A minibinder for a bacterial OsmC-like family protein

Target sequence: MTTMNAPVDNGVNVDVLLDARTALSEKPELAQFTWRTRHNWVSGTHSRATVDTFYGLGTEQRHKTAFTYDVDHPSAFAGDDNGAAPVEYVLVALGGCLTAGIASIAQRRGIQLRSVRATVEAGKTFSASSARTPPSATVSTASR

Starting binder, 64 residues: MRIRVEIHISDTVNDIDYIVRLIIDADDDPVEIVKKGDIASTFILDEDSGIVVDGISYEREPID

Backbone model:
């Protein structure tokens, strides 16, 4: 049997990761990354974000396609509900980061995944003395 | 093997706590995937940016 990782394939290419690590160790300036989003106001509390380029590995990089995201507030906070709330995109980013990390760790450790499901929640408790609610955020935590 | 994982994360910049609940189903024991140090290292944002992994707990489940 060829000593390949065919018994474990989580869709993460470890050779690409190893090549990137080698490049970064030989040229530390390649470790400078700048992630970028652009935003255009549509109306009211509705905006549209675009993600297409970032800087990394010494050059501007481009995704194979531009990604767009509608951002709005729910009606309960005087929004038009035309997109996920700003805080919900934070939850998406956190869930995505962890899910990708789990796949990468599993691949590196030779553990075959069958499924990963995640639920991400955020909570904040407001003080009555502070009174202001940020327009983009609120999840109350249950007391008791 | 299947585990239920609960990860507690603090966002100290926005004063928000996150709870991430995962169900991971794998051929071998997936506990090795969810070590706190490994999980913390997956964040693009780190403790200098105010994102702190407070704790990880798990429970093994029988697989159907």
């Amino acid at each position: 049997m060829t000593t390949m990782n065919a018994p474990v394939d989580n869709g993460v290419n470890v050779d690409v990761l190893l090549d990137a690590r080698t490049a970064l160790s030989e040229k530390p300036e390649l470790a400078q990354f700048t992630w970028r989003t652009r935003h255009n106001w549509v109306s009211g509390t509705h905006s549209r974000a675009t993600v297409d380029t970032f800087y990394g590995l010494g050059t501007e990089q481009r995704h194979k396609t531009a990604f767009t995201y509608d951002v709005d507030h729910p009606s309960a906070f005087a929004g038009d509900d035309n997109g996920a709330a700003p805080v919900e995109y934070v939850l998406v980013a956190l869930g995505g980061c962890l899910t990708a990390g789990i796949a990468s760790i599993a691949q590196r450790r030779g553990i075959q995944l069958r499924s990963v499901r995640a639920t991400v929640e955020a909570g904040k408790t407001f003080s009555a003395s502070s009174a202001r609610t940020p327009p983009s955020a609120t999840v109350s935590t249950a007391s008791r | 093997m299947r585990i239920r994982v609960e990860i507690h994360i603090s966002d100290t910049v926005n004063d928000i706590d996150y709870i991430v609940r995962l169900i991971i189903d794998a051929d071998d024991d997936p506990v090795e995937i969810v070590k706190k140090g490994d999980i913390a290292s997956t964040f693009i944002l780190d403790e200098d940016s105010g994102i702190v992994v407070d704790g990880i707990s798990y429970e093994r489940e029988p697989i159907d």

The site on this OsmC-like protein had two parts: a strand running from R114 to G123, and a helical face beside it. The binder's second strand paired with the target strand through backbone hydrogen bonds. Binder side chains, including Y18, V20, I24, I33 and F43, covered a hydrophobic surface formed largely by target V90, L91, L94, L98, I102 and I105. At the edges, binder R21 formed a salt bridge with target E121, binder D27 with target R114, and binder D38 with target R108 and R109.

All structures and binding outcomes here were computed, not measured. Each design was made from, and compared with, the best one so far, called the template. Replacements always refer to the binder.

1. Predicted binding after D15G, D17R, L22W and A26V was reduced. On the second strand, W22 reached beyond target A118 to L98 and I102, and V26 added target I111, while R17 kept its backbone bond and G15 remained peripheral. However, binder I33 lost target I105, and binder T42 lost target G101. The bulkier strand residues may have pushed the binder's helices away, though no replacement was tested alone.

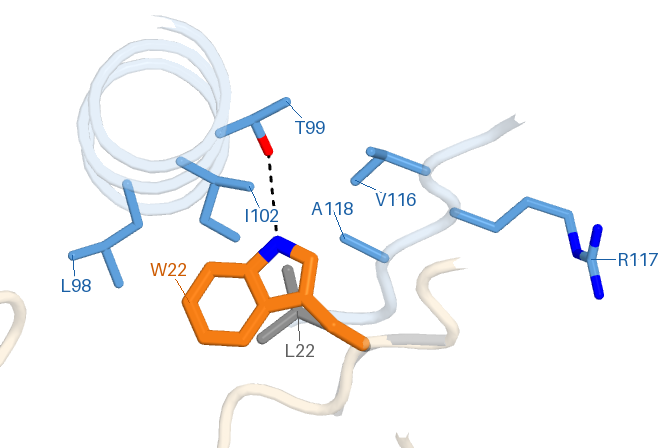
L22W beside target L98, I102 and A118, with the old side chain in gray, the new one in orange and target residues in blue. Throughout, dashed lines are the polar contacts of just the one model drawn; only those that persist from model to model count as bonds in the text.

2. For E6I, R21M, I23W and T42E, the computed verdict was a gain. E42, in the second helix, retained contact with target G101 and added I105, plus salt bridges to the target's R21 and R108. W23 kept its backbone bond to target R117 and also lay against that residue, as aromatic rings often do with arginine. M21 gave up the salt bridge to target E121, and I6 made no lasting contact. E42 and W23 were plausible contributors, but their effects could not be separated. This design became the template.

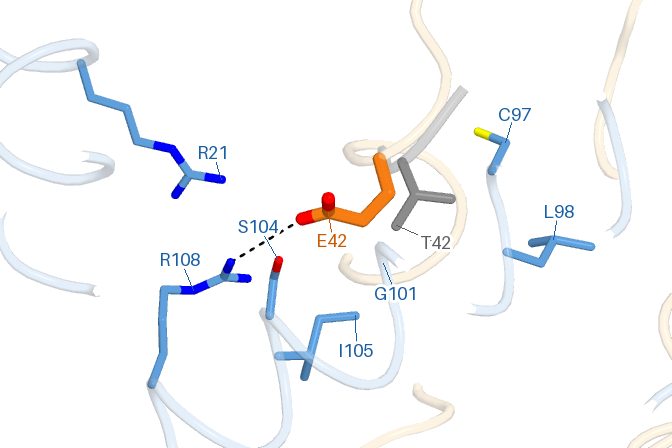
T42E with target R21, G101, I105 and R108.

3. Y18I, E42Y, F43W and I44T had an unfavorable predicted effect on binding. I18, on the second strand, no longer reached target V90, and Y42 lost both salt bridges. In the following loop, W43 touched the same residues as F43, while T44 let go of target W35. Lost charge pairing and thinner hydrophobic coverage could each have contributed.

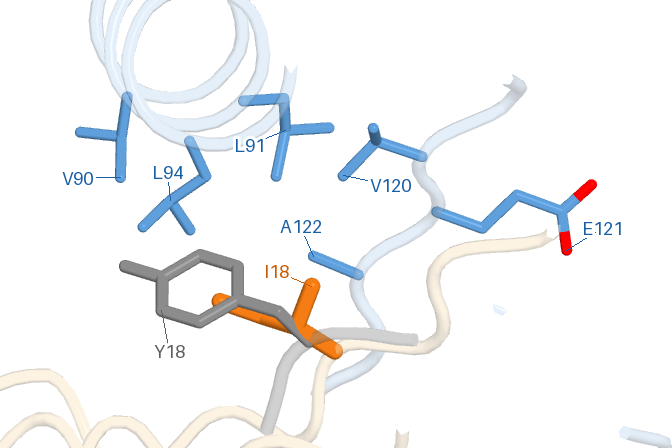
Y18I with target V90, L91, L94 and A122.

4. When D25K, I33F and I44L were introduced, modelled binding declined. K25 preserved the backbone bonds to target R114 and S115 but put a positive charge beside an arginine. F33, in the first helix, found no partners beyond those of I33, and L44 lost target W35. Binder E32 also lost its hydrogen bond to target R109, and binder D38 its packing on target I105, perhaps because the larger ring shifted the helices.

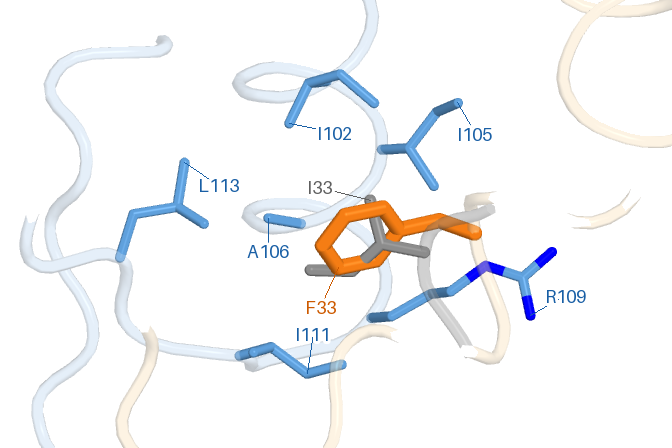
I33F among target I102, I105, A106 and I111.

5. Binding after L45F was predicted to improve. L45, in the loop after the second helix, had made no steady contact with the target, and F45 only grazed target L94. The ring may have helped fill the edge of the hydrophobic patch or supported the binder's loop, but so light a contact did not explain the gain. F45 was carried forward in the new template.

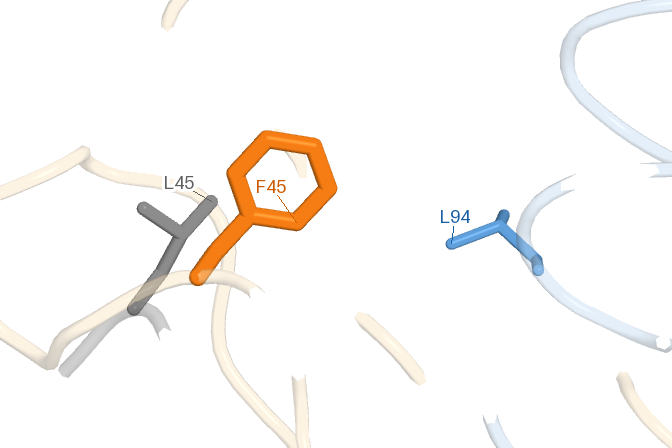
L45F near target L94.

6. The computed verdict on D25S was neutral. Serine gave up the salt bridge and packing with target R114 while preserving the backbone bonds to R114 and S115. This suggested that strand pairing mattered more here than the side-chain charge. The template kept D25.

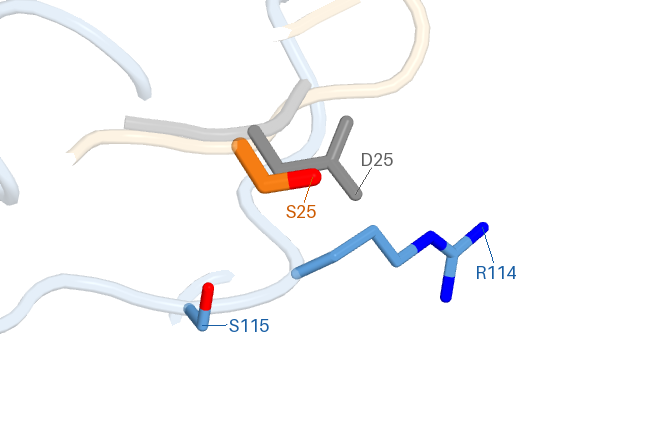
D25S beside target R114 and S115.

7. D38T was strongly unfavorable for predicted binding. D38, in the second helix, had packed against target I105 and formed a salt bridge with target R109; T38 did neither and merely brushed target L98. Binder E32 lost its bond to target R109, and binder E42 lost its packing on target G101 and I105. New contacts elsewhere did not compensate. Since one replacement caused all this, the aspartate appeared to anchor the helical side of the interface.

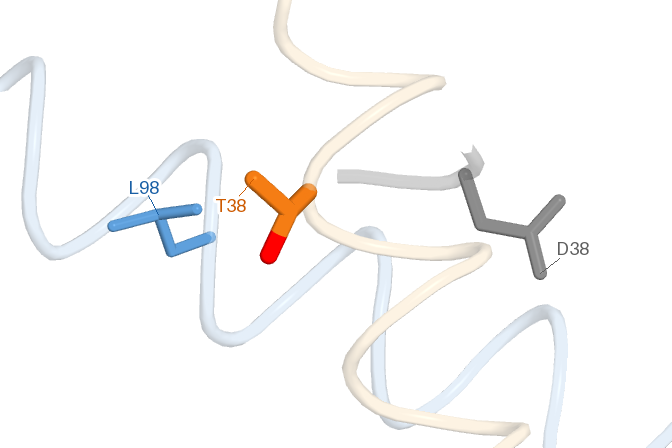
D38T near target L98, with the old binder laid onto the new pose.

8. When I16D, Y18R, D28W and I33Y were introduced, modelled binding fell sharply. No reliable bound arrangement emerged, so the new contacts were unknown. In the template, Y18 and I33 had covered hydrophobic patches at opposite ends of the site, while I16 touched target K124 and D28 touched target I111. Adding charge at 18 or polar bulk at 33 could have disrupted that packing, but neither was isolated.

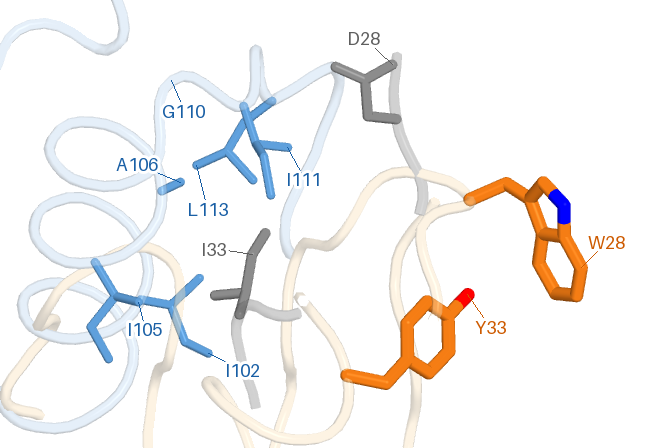
I33Y and D28W near target I102, I105, A106 and I111, with the variant laid onto the earlier design's pose.

9. Predicted binding after I7V was essentially unchanged. Valine, on the first strand, still packed against target L98. It shares isoleucine's strand-friendly branching next to the backbone, and the missing carbon seemed dispensable. The template retained I7.

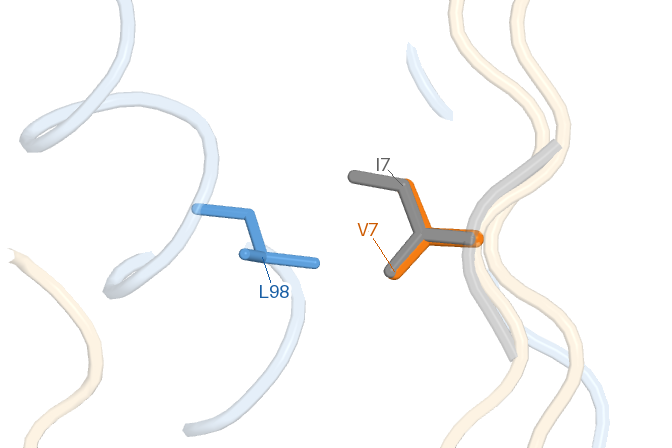
I7V against target L98.

10. D17N, D29N and E42D together produced a computed loss. N17 no longer made the backbone bond to target G123, loosening one end of the strand pairing. D42 kept the salt bridge to target R108 and contact with I105, but the shorter side chain missed G101. N29, like D29, only skimmed target I111, although neighboring binder D28 lost its packing there. Any of these small losses might have mattered.

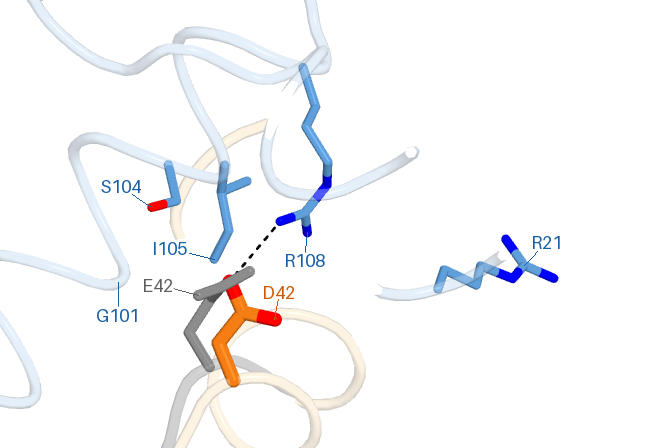
E42D with target G101, I105 and R108.

11. The predicted effect of I7L was unfavorable. Leucine still touched target L98, and the only contact lost was between binder D28 and target I111, so the contacts offered little explanation. Since valine had been tolerated, this strand position may have preferred branching next to the backbone, which leucine lacks.

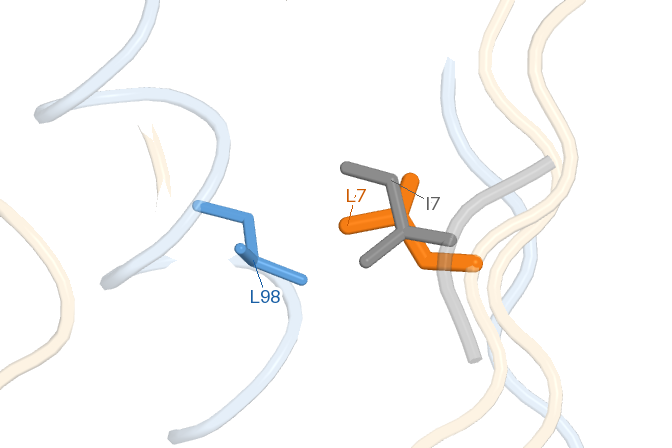
I7L against target L98.

12. When I7T, Y18S, F43L and I44V were introduced, modelled binding declined steeply. T7 still met target L98, though with a more polar side chain. S18 lost the tyrosine's broad packing, L43 lost target L94, and V44 had only a glancing contact with target C97, where I44 had packed. The combined retreat from the hydrophobic surface was a likely cause.

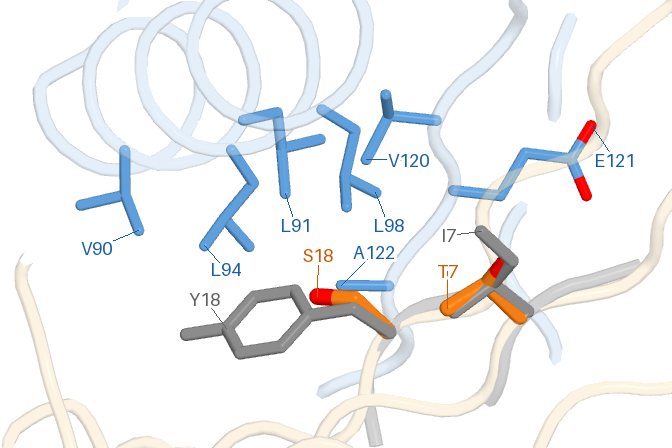
Y18S and I7T with target V90, L91, L94, L98 and A122.

13. Binding after I39Y was predicted to be reduced. I39, in the second helix, had lightly touched target L98, I102 and I105. Tyrosine packed against the latter two and hydrogen-bonded to the backbone of L98. Yet binder D38, E42 and F43 lost their packing on target I105, G101 and L94, respectively. The ring seemed to gain its contacts at its neighbors' expense.

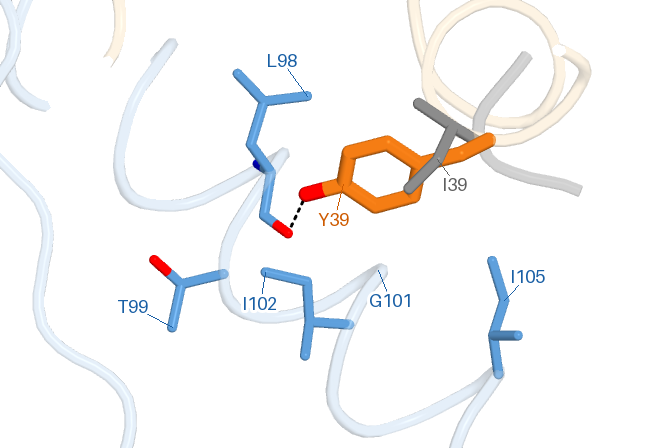
Close-up of I39Y with target L98, I102 and I105.

14. For D25S, V53I and I63V, the computed verdict was a gain. S25 again kept its backbone bonds while giving up the salt bridge to target R114. Position 53, on the third strand, and position 63, near the chain's end, had no steady target contact before or after. Because D25S alone had been neutral, the benefit probably involved one or both of these, perhaps through the binder's own packing; the interface contacts did not account for it. All three entered the template.

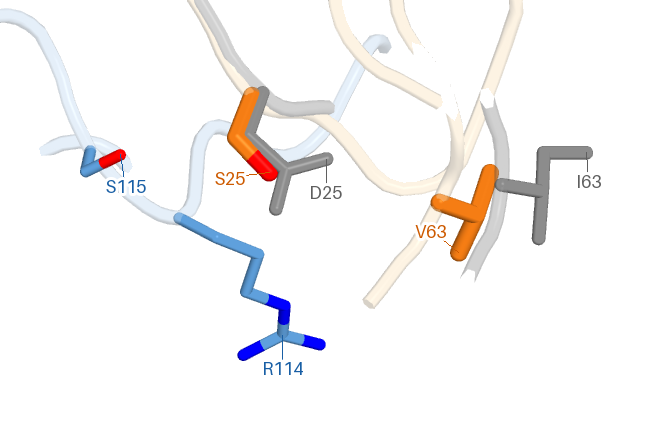
D25S and I63V, with target R114 and S115.

15. Y18L was unfavorable for predicted binding. Leucine kept target L94 and A122 but lost V90 and L91. Binder I9 and V20 gained contact with target L94 without making up the difference. Hydrophobicity alone thus seemed insufficient at 18: the tyrosine's reach apparently mattered, consistent with the losses in designs carrying isoleucine, arginine or serine there.

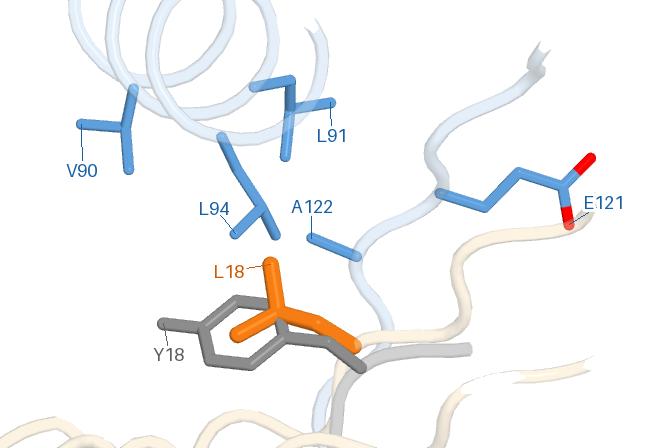
Y18L with target V90, L91, L94 and A122.

16. When N14D, I16V, M21K and W23T were introduced, modelled binding declined. D14, in a loop, gained a backbone hydrogen bond with target K124, but V16 lost firm packing on target A122 and K124. K21 and T23 preserved the strand pairing, although T23 lost the tryptophan's packing on target R117. Binder L22 also lost target I102. Thinner side-chain coverage along the strand may have outweighed the added contacts.

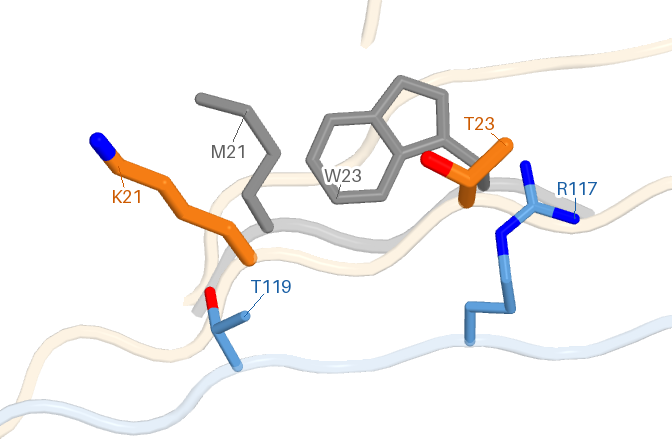
W23T and M21K opposite target R117 and T119.

17. Predicted binding after N14H, I24W, E32R and E42Q was greatly reduced. The complex could not be modelled with confidence, leaving only the old contacts as a guide. N14 had been marginal, but I24 had packed on target I102, where tryptophan might not fit. R32 placed a positive charge where E32 had bonded to target R109, and Q42 removed the charge paired with target R108. Crowding and poorer charge matching were both possible causes.

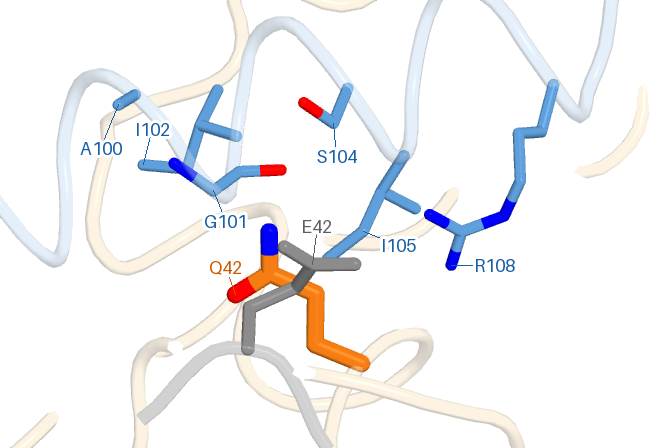
E42Q near target G101, I105 and R108, with the variant laid onto the earlier design's pose.

Design 14 was the best overall, carrying E6I, R21M, I23W, D25S, T42E, L45F, V53I and I63V. Its interface was modelled confidently, and its predicted binding was far better than that of the starting design.

Final sequence: MRIRVIIHISDTVNDIDYIVMLWISADDDPVEIVKKGDIASEFIFDEDSGIVIDGISYEREPVD

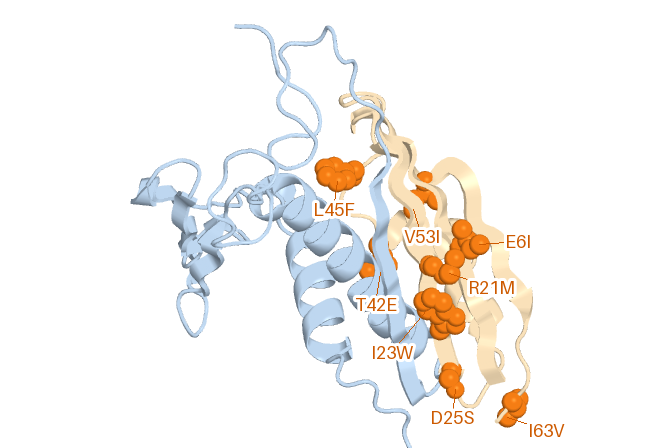
The final complex, with the target in pale blue, the binder in pale orange and side chains that differ from the start as orange spheres.

For this target, the predictions favored a binder strand paired continuously with the target's edge, through backbone bonds from binder positions 17, 19, 21, 23, 25 and 27. Hydrophobic side chains covered the adjoining helical face: a long aromatic at 18 reaching target V90 and L91, isoleucine or valine at 7 against target L98, and aliphatic residues at 20, 22, 24 and 33, with F43 over target L94. Phenylalanine was favored over leucine at 45, and serine sufficed at 25.

The predictions also favored acidic residues facing target R108 and R109. The evidence was strongest for D38; support for E42, as for W23 against target R117, came only from combined replacements. They argued against shortening Y18, neutralizing D38, putting leucine at 7 or enlarging I39 to tyrosine. Less directly, they discouraged extra bulk at 22, 24 and 33 and positive charges near the target's arginines.